Antibody Fv variants against prephenate dehydrogenase

Target, prephenate dehydrogenase from Alteromonadaceae (possibly a single domain): MQAVHAQLQETIQALYRKAVDADNKLDQLQQAQQGKFTAVFSTDSGFRSKSKRFTPYVQEIAEDWQQLKEMDEEEAKTALPQLVAKLQLALETVTRFQQSLK

Starting antibody: VH: QVQLVQSGAEVKKPGASVKVSCKASGYGFFTAAIHWVRQAPGQGLEWMGRILTNPGLTKYAPRLQDRVTMTRDTSTSTVYMELSSLRSEDTAVYYCARMARSASSSDYGLAYWGQGTTVTVSS VL: DVVMTQSPLSLPVTLGQPASISCKSSQSLLDSDGNNLLNWFQQRPGQSPRRLIYKASTRDSGVPDRFSGSGSGTDFTLKISRVEAEDVGVYYCMQSFTTRFTFGQGTRLEIK

Here is the predicted structure of the unmutated complex.
């Protein structure tokens, strides 16, 4: 499990940096009144947060990871798939957003 | 400020159940587990179990696992501990305590404690 | 489950003198990062437990520097360099190495 936690730590840190950059660009687009902004993820996405910005969702993933570190091996195997799915969805969405600005 | 505020004292008869609440505030409810610890009069601390507030996974002390249930209500940031088939030896102060939240550390102790809830079981 | 054994169980101390409490675990509490997952708590009469020390030797916020923790692996010690009247109470060690936490029996500190 230590190797999994090290990989999660690296990935969450990278995602956080991407999310900060993406949020800064969202703020610039809002100031220029370019488009309408709704919550990044729908209510059926598996996220409990609802936000027009990316960083609250990354904070949610970090919170889930902190509780994963408190789990024994059996509990972690049960919970890990959902955490990985949230992480993958957030990475894909931030990447698509950044690519859409080019 | 982190606060854990527990429900009030209870008096129960043997065979009944008790459900103690612990309302969390001053921190992100999903960032740390809530543990339950009890203390019989004049006795030491006994760990009862813990609940991870997301996804609601529980671990219980083996001596209690057939009688204890821990749940949470995410909408009110509240954790519950229910103990069934009460006996006189269940007379104790029941504490909720929060796992230390550490972004930088291996701090896995119980940093924050509720005020305690006295449960008296008498015939 | 990990058994935690404290000694002494009763500790009368003269005001201003040092006090020392031993805690032994039935298995090593040293994790893979080199941290000893051993905690010390103080419980004053009529109060909730208060954490004093975590990771065997790190004082929690607001804890006076007369309290110190030491030890590694299975053997741990809490020391009070000069006992004050407010230090009266029961002291517990607790391991947080496993998912099921366990406490020592407690050491009652009294002023004689």

The site centres on an acidic helical stretch of the target, Glu63 to Glu70, with Arg48, Met71, Asp72 and Glu75 nearby. The heavy chain covers this patch, while the light chain reaches Gln2. Antibody residues carry H: (heavy) or L: (light) and are numbered sequentially along each chain; target residues have no prefix. All structures and binding effects here come from computation, not experiment. Each round mutates the template, the best design so far.

1. Would H:Met99→Val + H:Tyr108→His make the antibody hold the target more firmly? In CDR-H3, H:Met99 rests against Glu70, while H:Tyr108 has no steady contact. Yes, the predicted hold is firmer, and this becomes the template. H:Val99 only grazes Glu70, and H:His108 finds no steady partner. Elsewhere, H:Phe30 gains contact with Glu63 and H:Pro55 with Met71, while H:Arg50 loses its hydrogen bond to Glu70's backbone. The loops may settle better, but neither mutation can be credited alone.

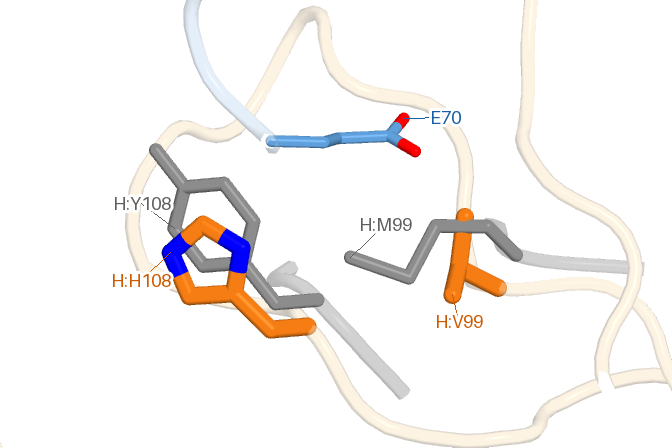
H:Met99→Val + H:Tyr108→His with Glu70, showing old side chains in gray, new ones in orange and target residues in blue. Only one of the repeated predictions is pictured each time, with dashes for its possible hydrogen bonds; the description keeps to bonds found in a majority of the models.

2. How is binding affected by H:Phe30→Gly + H:Ser102→Asn? H:Phe30, in CDR-H1, lies against Arg48 and Glu63 and makes a backbone hydrogen bond to Gln67; H:Ser102, in CDR-H3, has no lasting contact. Predicted binding suffers, and the template stays. The variant cannot be placed reliably. Glycine removes the ring and may loosen the loop, though the asparagine could also contribute.

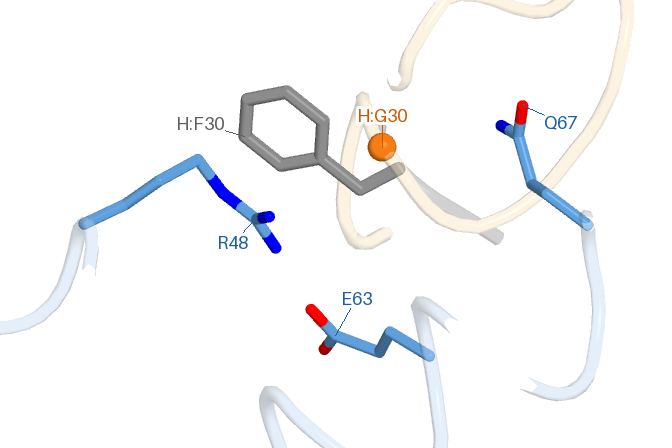
H:Phe30→Gly with Arg48, Glu63 and Gln67.

3. Is H:Phe30→Gly + H:Thr31→Glu an upgrade or a downgrade? Both original CDR-H1 residues touch Glu63, and H:Phe30 also meets Arg48 and Gln67. It is a predicted downgrade, with no dependable binding geometry. Lost aromatic packing and a new acid near Glu63 are both candidate causes, which this round cannot separate.

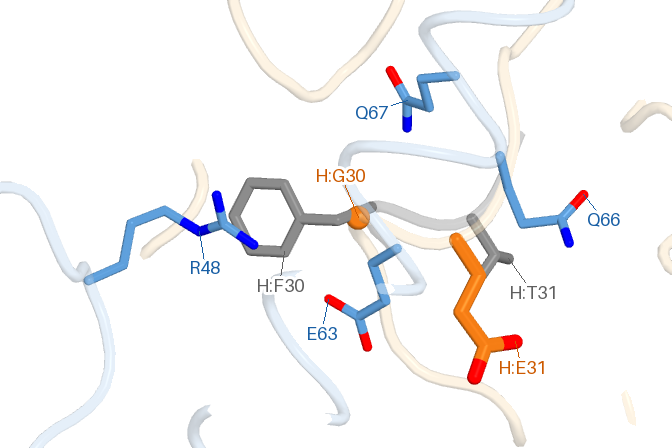
H:Phe30→Gly + H:Thr31→Glu with Arg48, Glu63, Gln66 and Gln67.

4. Would the grip be tighter with H:Thr31→Leu + H:Thr53→Asp? H:Thr31 touches Glu63, and H:Thr53, in CDR-H2, hydrogen-bonds to Gln67 through both backbone and side chain. No, the modelled grip is far weaker, and the new contacts are uncertain. Aspartate cannot donate a hydrogen bond as threonine does and brings negative charge to an acidic helix; leucine may also be too bulky.

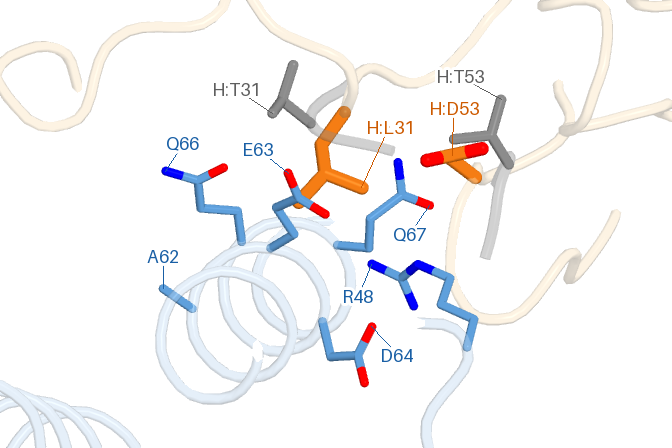
H:Thr31→Leu + H:Thr53→Asp laid onto the template's pose, with Glu63, Asp64 and Gln67.

5. What does H:Phe30→Gly + H:Leu52→Asn do to binding? H:Phe30 contacts Arg48, Glu63 and Gln67, while H:Leu52, in CDR-H2, covers Glu70 and Met71. Computed binding falls sharply, and no trustworthy pose emerges. Stripping nonpolar surface from two loops at once probably leaves too little packing.

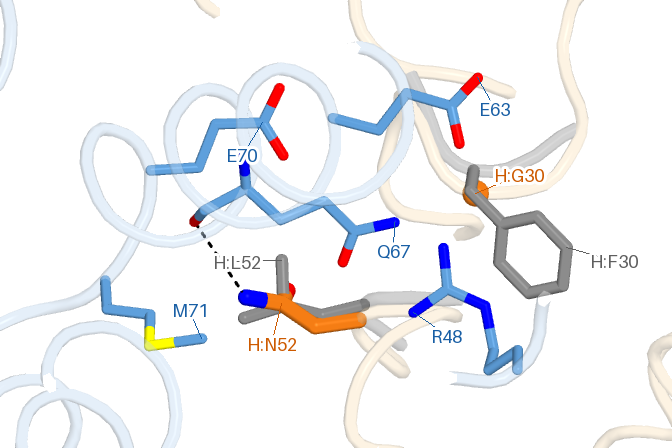
H:Phe30→Gly + H:Leu52→Asn with Arg48, Glu63, Gln67, Glu70 and Met71.

6. Should H:Arg50→His count as a step up or down? This CDR-H2 arginine forms a salt bridge with Glu75. It is a large predicted step down, leaving the antibody's placement unresolved. Histidine is shorter and mostly uncharged at neutral pH, so it probably cannot maintain the bridge.

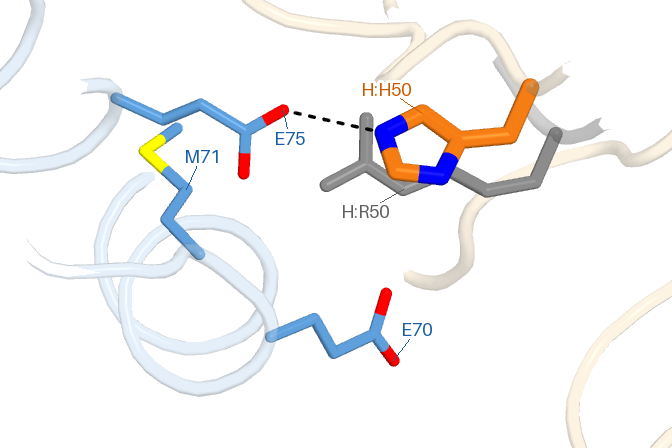
H:Arg50→His with Glu70, Met71 and Glu75.

7. Would H:Asn54→Arg + H:Ser102→Gly give a firmer hold? H:Asn54, in CDR-H2, hydrogen-bonds to Asp64 and, through its backbone, to Gln67; H:Ser102 has no steady partner. No, the expected hold is weaker, and the pose is doubtful. Arginine complements Asp64 in charge but may be too long, or be repelled by Arg48. Glycine could also make CDR-H3 floppier.

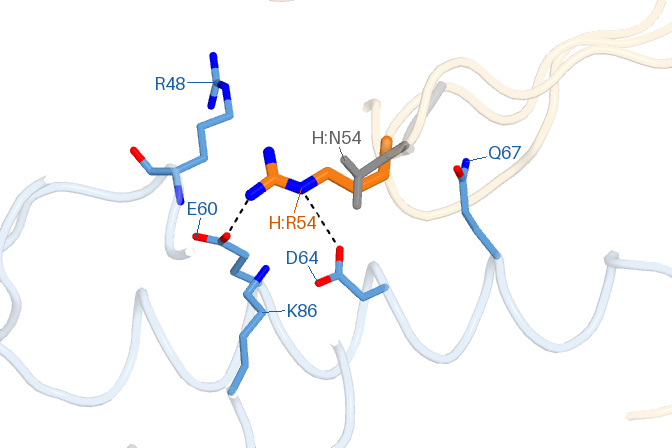
H:Asn54→Arg with Arg48, Glu60, Asp64, Gln67 and Lys86.

8. How does binding respond to H:Gly28→Ser + H:Thr31→Val? In CDR-H1, H:Gly28 makes no steady contact and H:Thr31 leans on Glu63. Predicted binding improves, and both mutations join the template. H:Ser28 hydrogen-bonds to Glu63, while H:Val31, similar in shape to threonine, keeps the packing. The added bond is a plausible cause, although valine may share the credit.

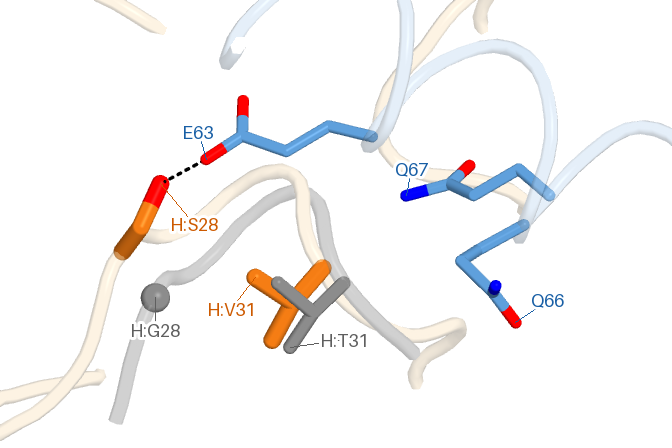
H:Gly28→Ser + H:Thr31→Val with Glu63, Gln66 and Gln67.

9. Where does H:Phe30→Gly + H:Val31→Glu stand against the new template? H:Phe30 meets Arg48, Glu63 and Gln67, and H:Val31 touches Glu63. It is a computed downgrade. H:Gly30 keeps the backbone bond to Gln67 but loses the ring's packing. H:Glu31 touches Glu63, bringing like charges together, and H:Asn54 gains a hydrogen bond to Arg48. Lost packing or repulsion could account for the decline.

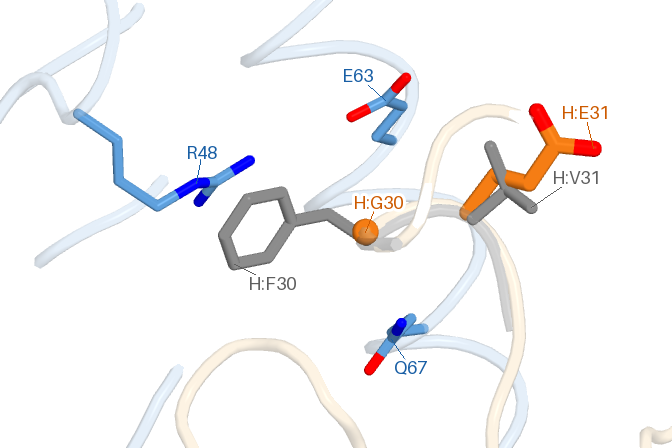
H:Phe30→Gly + H:Val31→Glu with Arg48, Glu63 and Gln67.

10. Would the antibody bind more tightly with H:Ser28→Gly + H:Asn54→Leu? H:Ser28 hydrogen-bonds to Glu63, and H:Asn54 to Asp64 and Gln67. No, it is predicted to bind far less tightly, without a convincing pose. Neither replacement offers a side-chain hydrogen bond, so two links to the helix's acids are presumably lost.

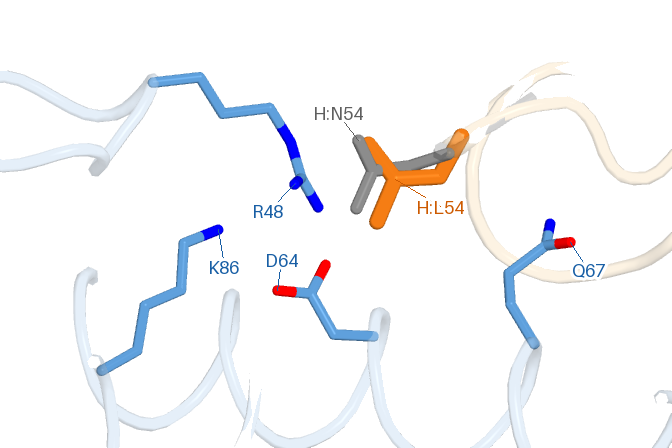
H:Asn54→Leu with Arg48, Asp64, Gln67 and Lys86.

11. How is binding affected by H:Val31→Glu alone? The valine sits against Glu63. Predicted binding hardly changes, and the template stays. Glutamate keeps that contact despite the like charge. Round 9 differs only by H:Phe30→Gly, which points to the missing ring as the main cost there.

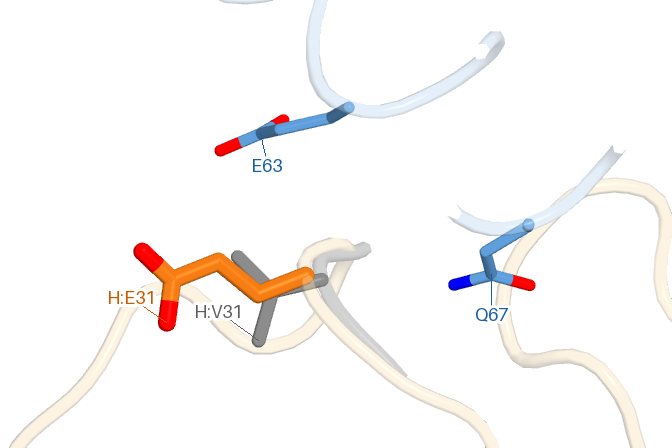
H:Val31→Glu with Glu63 and Gln67.

12. Does H:Leu52→Asn + H:Thr53→Pro rank above or below the template? H:Leu52 lies on Glu70 and Met71, and H:Thr53 hydrogen-bonds to Gln67. Its predicted binding ranks far below, and its contacts cannot be assigned. Proline lacks both a hydroxyl and a backbone NH, so it may break the bonds to Gln67, while asparagine probably suits Met71 poorly.

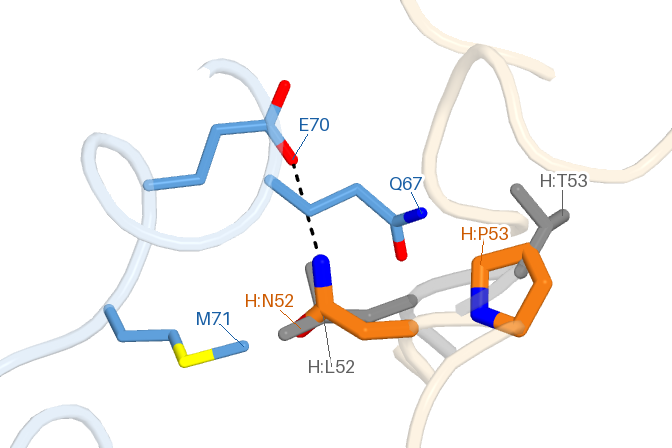
H:Leu52→Asn + H:Thr53→Pro with Gln67, Glu70 and Met71.

13. Would H:Asp107→Pro strengthen the hold? This CDR-H3 aspartate has no steady target contact. Yes, the modelled hold is far stronger, and this becomes the template. H:Pro107 nestles against Lys69 and Glu70. Glu70 also gains a hydrogen bond from H:His35 and packing from H:Val99, and the H:Ser102 backbone bonds to Gln66. H:Phe30 loses contact with Glu63, as do H:Pro55 and H:Leu57 with Met71. Proline may stiffen the loop in a useful shape while removing an acid near Glu70.

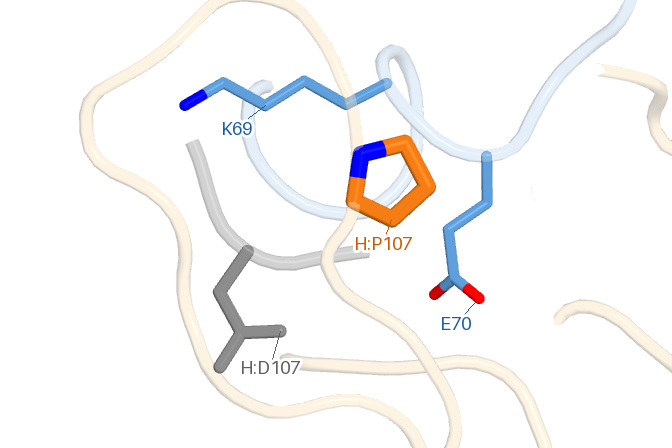
H:Asp107→Pro with Lys69 and Glu70, the previous antibody laid onto the new pose.

14. What effect does L:Ser32→His have on binding? This CDR-L1 serine touches Gln2 and hydrogen-bonds to it. Essentially none is predicted, so the template keeps serine. Histidine retains the packing without the hydrogen bond, suggesting that this bond contributes little or that the larger ring compensates.

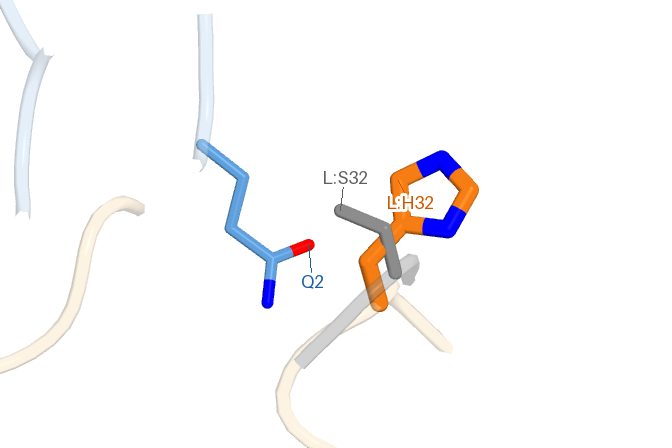
L:Ser32→His with Gln2.

15. Is H:Ala33→Glu + H:Asn54→Ser a downgrade or an upgrade? H:Ala33, in CDR-H1, makes a backbone hydrogen bond to Glu70, and H:Asn54 bonds to Asp64 and Gln67. It is a large predicted downgrade, with no reliable model of the complex. Glutamate may crowd and repel Glu70, and serine may fall short of Asp64.

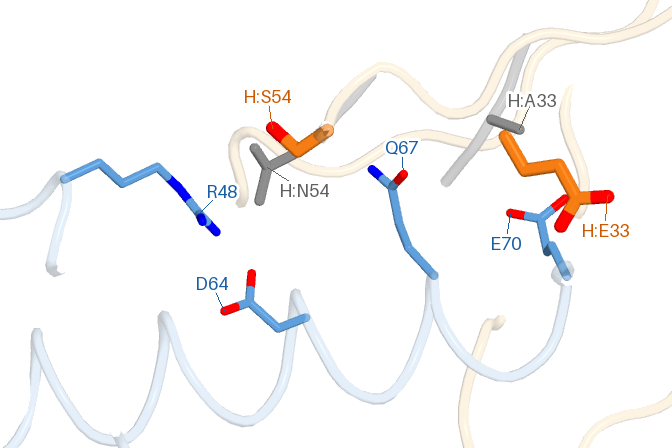
H:Ala33→Glu + H:Asn54→Ser laid onto the template's pose, with Arg48, Asp64, Gln67 and Glu70.

16. Would H:Ser28→Ile + H:Thr58→Leu grip the target more firmly? H:Ser28 hydrogen-bonds to Glu63, while H:Thr58, in CDR-H2, just brushes Glu75. No, the computed grip is weaker. H:Ile28 touches Glu63 without the bond, and H:Leu58 remains at the fringe of Glu75. The H:His35 bond to Glu70 and H:Arg101's packing against Gln66 also disappear. Losing the serine hydroxyl may matter, but its effect is not isolated.

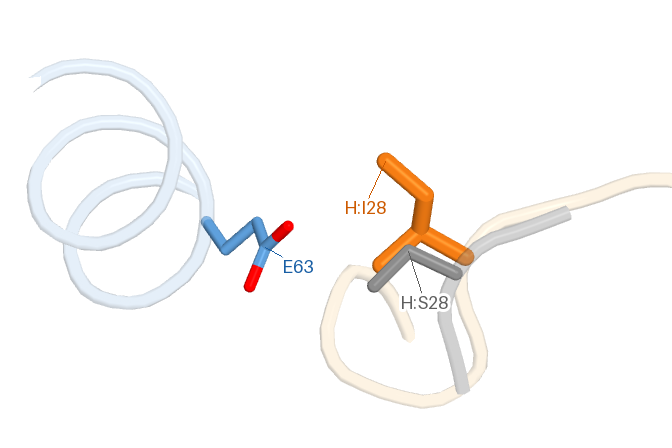
H:Ser28→Ile with Glu63.

The best design is the template from round 13, predicted to bind far better than the start. It carries H:Gly28→Ser + H:Thr31→Val + H:Met99→Val + H:Asp107→Pro + H:Tyr108→His.

Final antibody: VH: QVQLVQSGAEVKKPGASVKVSCKASGYSFFVAAIHWVRQAPGQGLEWMGRILTNPGLTKYAPRLQDRVTMTRDTSTSTVYMELSSLRSEDTAVYYCARVARSASSSPHGLAYWGQGTTVTVSS VL: DVVMTQSPLSLPVTLGQPASISCKSSQSLLDSDGNNLLNWFQQRPGQSPRRLIYKASTRDSGVPDRFSGSGSGTDFTLKISRVEAEDVGVYYCMQSFTTRFTFGQGTRLEIK

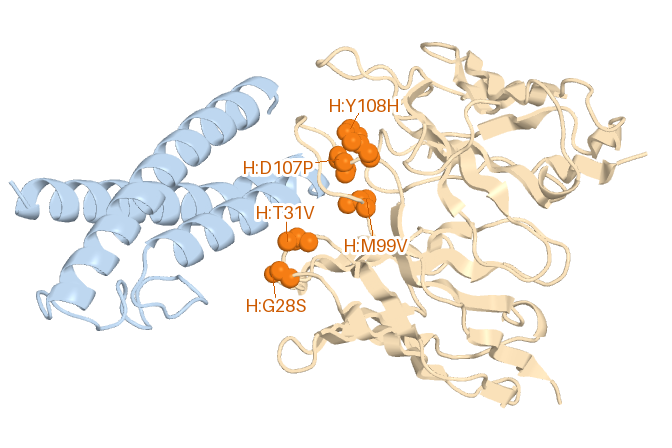
The whole final complex, with the target pale blue, the antibody pale orange and side chains that differ from the start as orange spheres.

The predictions favor a binder that meets this target's acidic helix with compact hydrogen-bonding side chains: H:Ser28 at Glu63, H:Thr53 at Gln67 and H:Asn54 at Asp64. Around these they favor nonpolar packing, from the H:Phe30 ring on Arg48, H:Leu52 on Met71 and H:Pro107 on Lys69 and Glu70, along with a long, positive H:Arg50 to reach Glu75. The evidence is most direct for H:Phe30, H:Arg50 and H:Pro107; the other preferences rest on paired mutations.

H:Val31 and L:Ser32 each tolerate the lone replacement tried. Elsewhere, the predictions argue against removing the H:Phe30 ring or shortening H:Arg50 to histidine and, more tentatively, against replacing H:Leu52, H:Thr53 or H:Asn54, or placing acids near Glu70.